# Shaping a minibinder against a bacterial XRE family regulator

Our target is a bacterial transcriptional regulator of the XRE family, a group of helix-turn-helix DNA-binding proteins. The site is mostly helical, mixing nonpolar side chains with charged and polar ones.

The target sequence: MTNERYTNVWDAIEGQPAEAGNMKLRSELMIALKQRIAQLELSQARAAQRLGVAQPRVSDLLRGKINLFGLDALANMAAAVGLRVDLSRCTHPHDA

Our starting binder, with 63 residues in three helices: MTLIQAKYFVKFLEHTYKNKKDSKKVKKIRKLLKEFKKSSSAKEAIRLAKEIGKLVDEVLAEQ

Here is the predicted structure of the unmutated complex.
Amino acid sequence: MTNERYTNVWDAIEGQPAEAGNMKLRSELMIALKQRIAQLELSQARAAQRLGVAQPRVSDLLRGKINLFGLDALANMAAAVGLRVDLSRCTHPHDA
Amino acid sequence: MTLIQAKYFVKFLEHTYKNKKDSKKVKKIRKLLKEFKKSSSAKEAIRLAKEIGKLVDEVLAEQ
């Protein structure tokens, strides 16, 4: 039996940094939005009104359907509920 | 569903369910999230992500 180095799927994705970075940001915004909705004690219907989206959109957000949300949509939703979206933060050059 | 989407779907769910009140389905969700992280096949990882999504749908329908 050889002692083969075995890569799981969790680690393999890190080899695609541009897509992984995009998905990471989407995931982080979705988590923040979910937490903000809970903090404001909003029903899904009220959250939809506050976010400016249809209620099924809120259901998709709470289910973690990341493939249905681009960064533009998530940023707009974050702004609507008073989350700080730091688009002006100085990003470090590539080494960040 | 791509593998990258599945990974970050699972990351969102890990955050959601790490402190969720225990139930039979919540415990199953946590178990499957751990199995996703150990998987070595993209096909199996995506299958697990879909199964997890189904359980999440059931949990949210009960609330």
């Amino acid at each position: 039996m050889t002692n083969e180095r075995y890569t799981n799927v969790w680690d393999a994705i890190e080899g695609q940094p541009a897509e992984a970075g995009n998905m990471k940001l989407r995931s982080e915004l979705m988590i923040a939005l979910k937490q903000r909705i809970a903090q404001l004690e909003l029903s899904q219907a009220r959250a939809a009104q506050r976010l400016g989206v249809a209620q099924p959109r809120v259901s998709d957000l709470l289910r973690g359907k990341i493939n249905l949300f681009g960064l533009d949509a998530l940023a707009n939703m974050a702004a609507a509920v008073g989350l700080r979206v730091d688009l002006s933060r100085c990003t470090h050059p590539h080494d960040a | 569903m791509t593998l990258i989407q599945a990974k970050y779907f699972v990351k969102f769910l890990e955050h959601t369910y790490k402190n969720k009140k225990d139930s039979k389905k919540v415990k199953k969700i946590r178990k499957l999230l751990k199995e996703f992280k150990k998987s070595s096949s993209a096909k199996e990882a995506i299958r697990l992500a879909k199964e997890i999504g189904k359980l999440v749908d059931e949990v949210l329908a009960e609330q």

Every structure and binding outcome here comes from computation, not from measurement. A script picks the substitutions, and we compare each design with the parent sequence, the best one up to that point.

## I to N at position 4, H to V at position 15

Predicted affinity falls with this pair, so the parent sequence stays. Both positions lie on the binder's first helix, where I4 rests against target I13, Q16, E19 and M23, and H15 hydrogen-bonds to target Q35. Asparagine offers less nonpolar surface, and valine cannot make that bond. Either could matter, but the new complex is too uncertain to inspect.

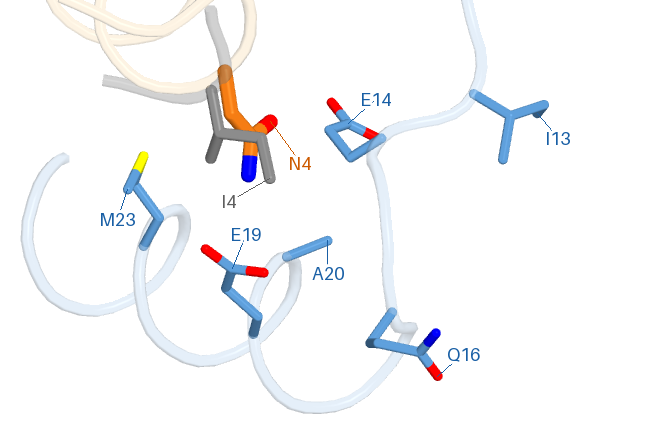
I to N at position 4 near target I13, Q16, E19 and M23, with the old side chain gray, the new one orange and target residues blue. In every panel, a dashed line is a polar contact in that particular model; the discussion ignores those that don't recur across predictions.

## H to D at position 15

On its own, this substitution greatly improves predicted binding, and we carry it forward. Like histidine, aspartate touches target I31 and hydrogen-bonds to Q35, but its negative charge adds a salt bridge to K34. That lysine also gains hydrogen bonds from binder T16 and the backbone of binder F12. This network plausibly outweighs the loss of binder K7's salt bridge to target E14.

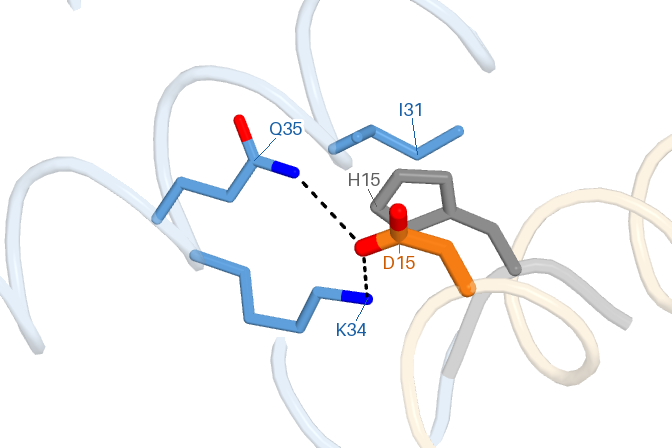
H to D at position 15, with target I31, K34 and Q35.

## F to Q at position 12, D to R at position 15, S to K at position 41

This design scores far below the parent sequence and yields no reliable binding arrangement. Binder F12 normally lies among target M30, I31, K34, L62 and G64, a largely nonpolar patch that seems ill suited to glutamine. Arginine would bring a positive charge toward target K34, while binder S41, in a loop, only grazes the target.

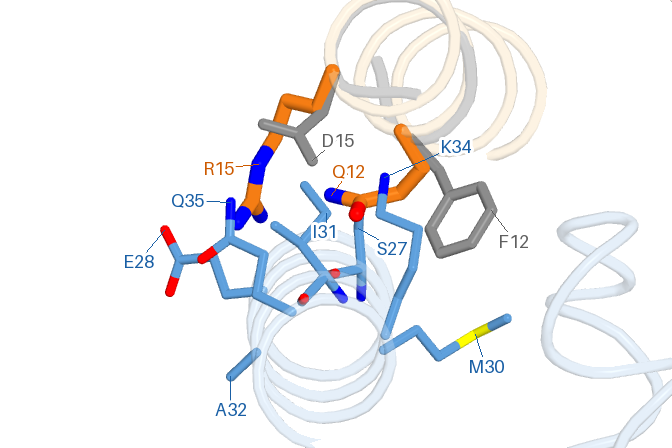
F to Q at position 12 and D to R at position 15, overlaid on the parent's pose near target M30, I31, K34 and Q35.

## Y to M at position 8, F to V at position 36

Together, these substitutions are predicted to be severely damaging. In the parent, binder Y8 lies across target M23, K24 and S27, and F36, on the second helix, meets target W10. Losing two broad rings may leave too little surface in contact, though the model cannot place this binder with confidence.

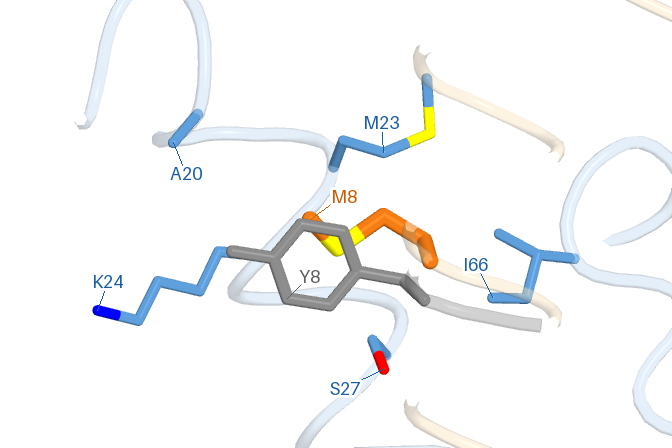
Y to M at position 8, with target M23, K24 and S27.

## Y to L at position 8, F to L at position 12, A to S at position 45

Predicted affinity falls sharply, and no dependable pose emerges. Leucine is hydrophobic, but smaller than either ring and not flat, so it may fit poorly against target M23, M30 and I31. Binder A45, on the third helix, has no consistent target contact to lose.

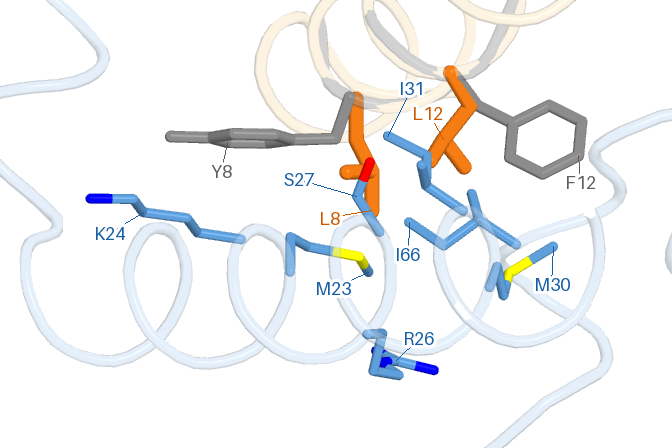
Y to L at position 8 and F to L at position 12, overlaid on the parent's pose near target M23, S27, M30 and I31.

## K to L at position 7, Y to L at position 8, T to L at position 16

The three leucines are predicted to destabilize the complex greatly, leaving its geometry unclear. Binder K7 lies against target W10 and I13, where leucine looks chemically reasonable. But the design also gives up the ring at position 8 and the hydroxyl through which binder T16 can bond to target K34.

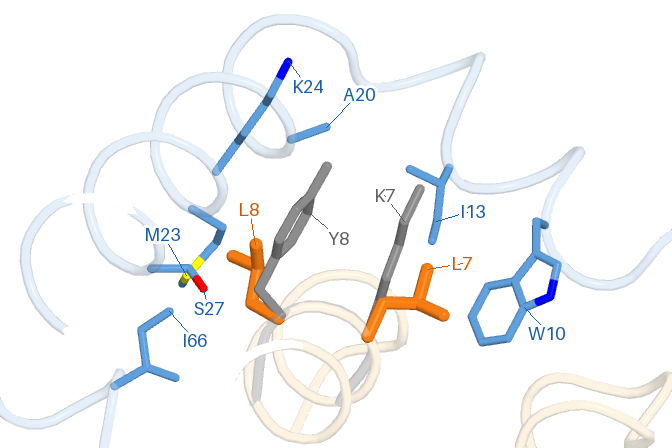
K to L at position 7 and Y to L at position 8, overlaid on the parent's pose near target W10, I13, M23 and K24.

## L to Q at position 3, K to A at position 7, D to N at position 57

Predicted binding is much reduced, with no trustworthy pose. Glutamine puts a polar group where binder L3 meets target V9 and I13, and alanine has little reach toward target W10. On the third helix, asparagine removes the charge that pairs binder D57 with target R63. We cannot separate these possible costs.

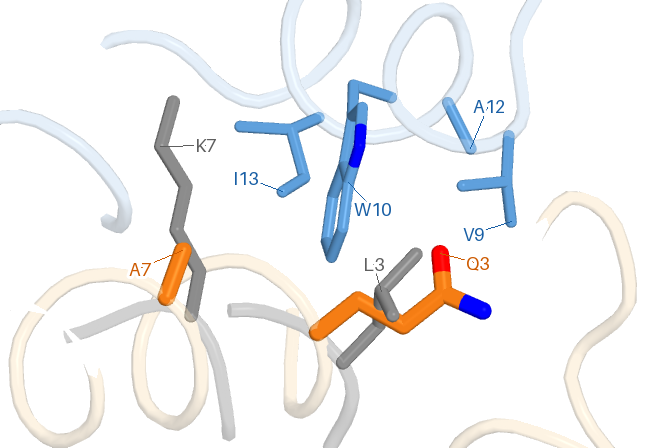
L to Q at position 3 and K to A at position 7, overlaid on the parent's pose near target V9, W10 and I13.

## F to D at position 9, S to L at position 39

Here the design scores well below the parent sequence. Binder F9 covers target G64, whereas aspartate only brushes G64 and I66, and binder Y8 loses its backbone hydrogen bond to target S27. Glycine leaves the main chain exposed, and a ring probably covers it better than a short acid. Loop position 39 makes only glancing contact before and after.

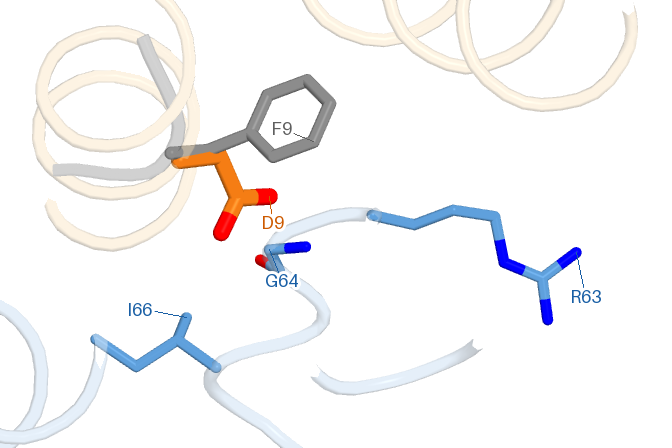
F to D at position 9, with target R63, G64 and I66.

## Y to E at position 8, D to E at position 15, F to L at position 36

This combination is predicted to be highly damaging and has no well-defined pose. Glutamate at position 8 replaces the ring beside target M23 with a charge. At position 15 it keeps the charge but lengthens the reach toward target K34, and leucine at position 36 offers target W10 less surface. We cannot judge any of these alone.

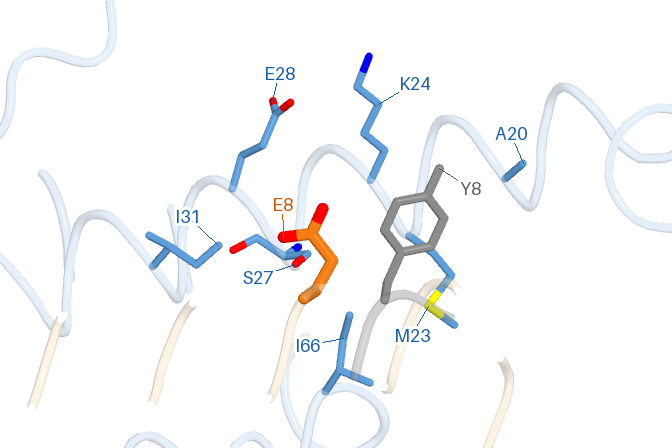
Y to E at position 8, overlaid on the parent's pose near target M23, K24 and S27.

## Y to F at position 8, S to A at position 41

Predicted affinity drops steeply. Phenylalanine still meets target M23, K24 and S27 and adds A20, although the backbone hydrogen bond to S27 is no longer seen. Position 41 stays marginal, and binder K7 even regains its salt bridge to target E14. These contacts do not readily explain so large a fall.

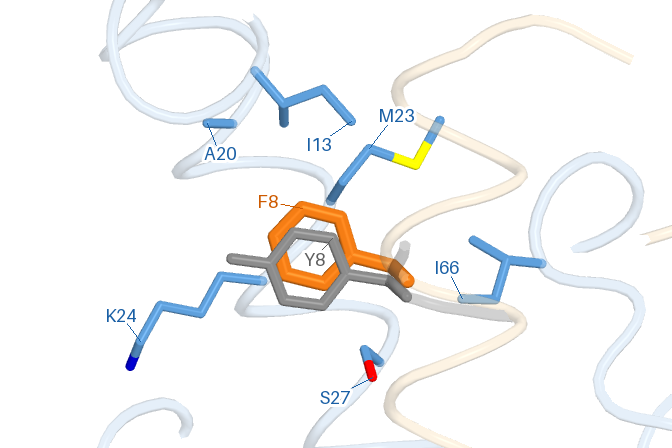
Y to F at position 8, with target A20, M23, K24 and S27.

## Q to E at position 5, F to Y at position 9, K to Y at position 11

Predicted binding is improved, and this design becomes the parent sequence. Binder K11 only skims target S27 and I31, but tyrosine lies against I31 and E28 and hydrogen-bonds to E28. A ring with a polar tip suits such a mixed surface and may explain the gain, though no design isolates it. Binder Y9 keeps the contact with target G64, and position 5 shifts from target M23 to N67.

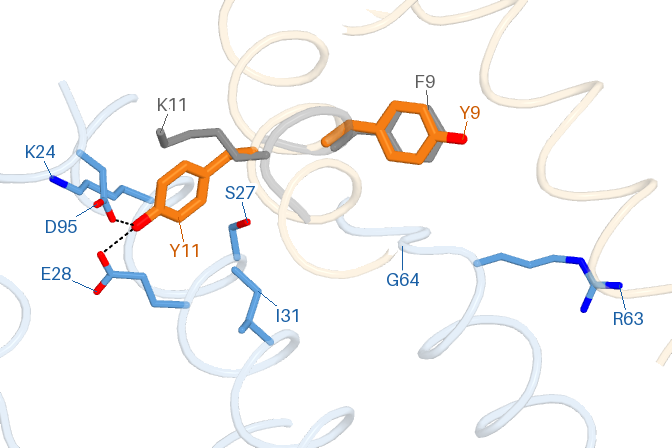
K to Y at position 11 and F to Y at position 9, with target E28, I31 and G64.

## K to I at position 7, K to L at position 20

The pair is predicted to be advantageous, and we keep both substitutions. Isoleucine meets target W10 and I13 as lysine does, but without bringing a charge to these nonpolar neighbors. Nearby, binder L3 and I4 leave target I13, and L3 picks up A12. Loop position 20 has no lasting target contact either way, yet it may share the credit.

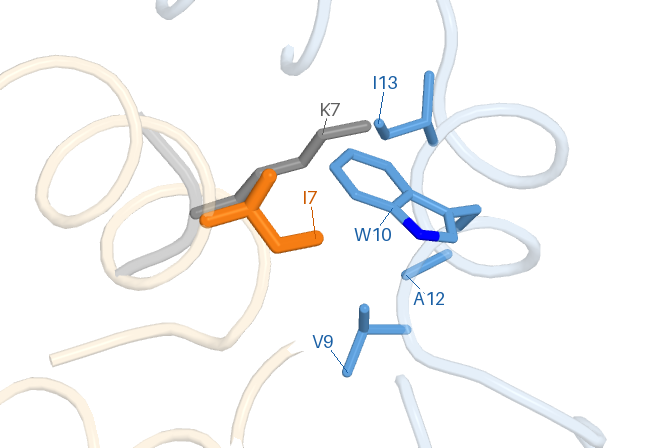
K to I at position 7, with target V9, W10, A12 and I13.

## L to M at position 3, Y to M at position 11, F to I at position 36

These substitutions are predicted to destabilize the complex severely, and the binder's placement becomes uncertain. Methionine at position 11 cannot reproduce tyrosine's hydrogen bond to target E28, and at position 3 it offers target V9 and A12 a more flexible partner. Binder F36 has no regular target contact in this parent, but might support the fold.

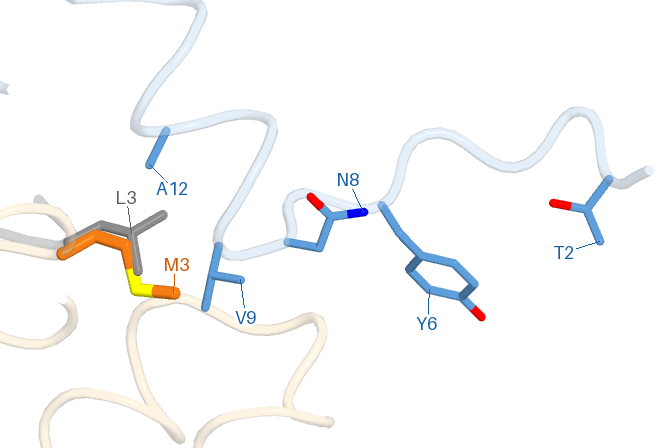
L to M at position 3, with target Y6, V9 and A12.

## Y to K at position 8

This single substitution reduces predicted binding greatly and leaves no credible pose. Binder Y8 now spans target I13, A20, M23, K24 and S27. Lysine probably cannot cover that surface, and its charge may be unwelcome near target K24. This is our most direct evidence that position 8 matters.

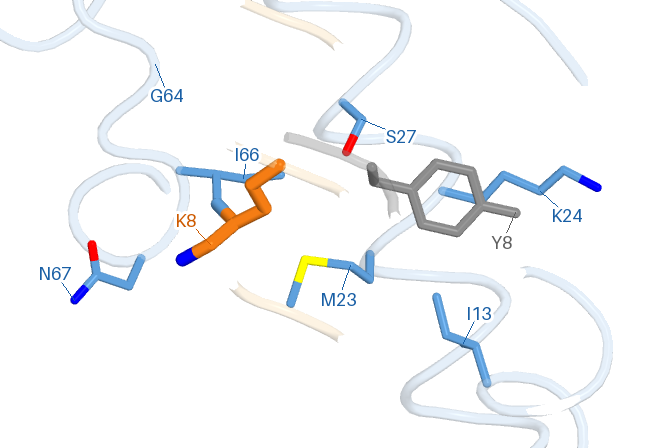
Y to K at position 8, with target I13, M23, K24 and S27.

## L to I at position 3, D to K at position 15, F to L at position 36

The design scores far below its parent. Binder I3 preserves the contacts with target V9 and A12, and L36 hardly reaches the target. Binder K15 still touches target I31 but loses the salt bridge to K34 and the hydrogen bond to Q35, while binder T16 loses its bond to K34. Charge reversal is the likeliest cause, though it is not isolated.

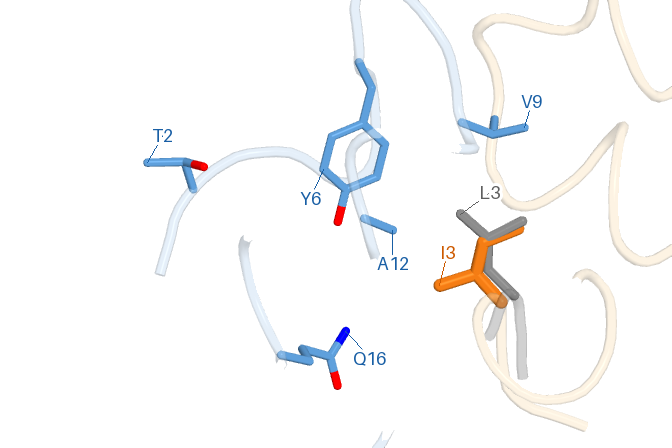
L to I at position 3, with target Y6, V9 and A12.

## L to R at position 3

Predicted affinity falls. Leucine sits against target V9 and A12, whereas arginine finds no stable partner. Binder I7 also loses target I13, and binder T16 its hydrogen bond to target K34. A long, charged side chain appears to suit this small nonpolar patch poorly.

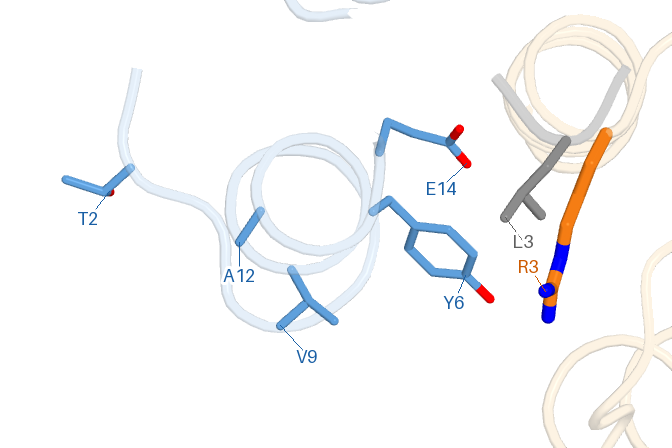
L to R at position 3, with target Y6, V9 and A12.

## Y to F at position 8, F to M at position 36

Predicted binding is reduced, and the parent sequence stays. Binder F8 keeps tyrosine's packing partners and M36 reaches target W10, but the backbone hydrogen bond from position 8 to target S27 disappears, as does binder Y11's packing against target E28. Both F8 designs fare worse than their parents, hinting that the hydroxyl helps, perhaps indirectly, although each carries a second substitution.

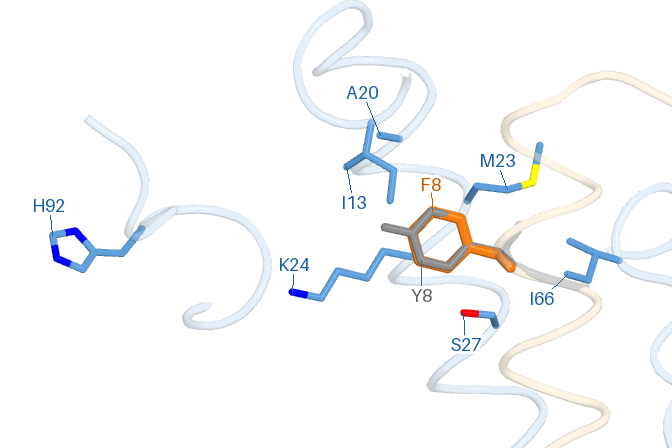
Y to F at position 8, with target I13, A20, M23, K24 and S27.

## What the target asks of a binder

The best design overall is the one that introduces I7 and L20, inheriting E5, Y9, Y11 and D15. It scores far above the starting binder, and its interface is modelled with confidence.

Its sequence: MTLIEAIYYVYFLEDTYKNLKDSKKVKKIRKLLKEFKKSSSAKEAIRLAKEIGKLVDEVLAEQ

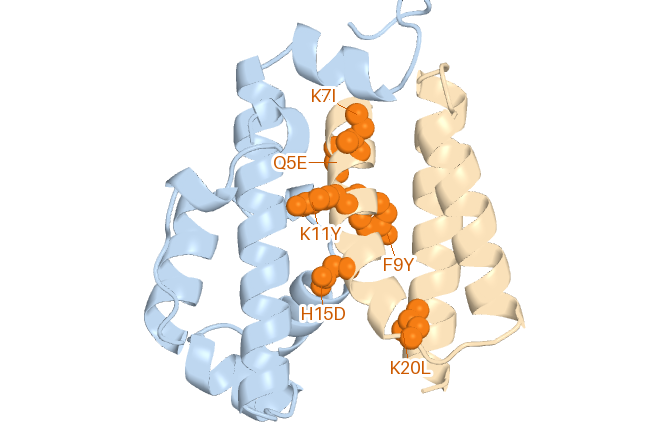
The final complex, with the target pale blue, the binder pale orange and side chains that differ from the start as orange spheres.

The predictions favor an interface carried by the binder's first helix. It begins with nonpolar side chains: L3 against target V9 and A12, I4 against A20 and M23, and I7 against W10 and I13. Its middle is aromatic, with Y8 across target M23, K24 and S27, Y9 over G64, Y11 at E28 and I31, and F12 among M30, I31 and L62.

Beyond the rings, the predictions favor polar partners: binder D15 for target K34 and Q35, binder T16 for K34, and binder D57 for target R63. Single substitutions support aspartate at position 15 and argue against arginine at 3 and lysine at 8. With less certainty, because the evidence comes from combinations, the predictions also discourage a positive charge at 15, any other replacement tried for Y8, and trading the rings at 9, 11 or 12 for nonaromatic side chains.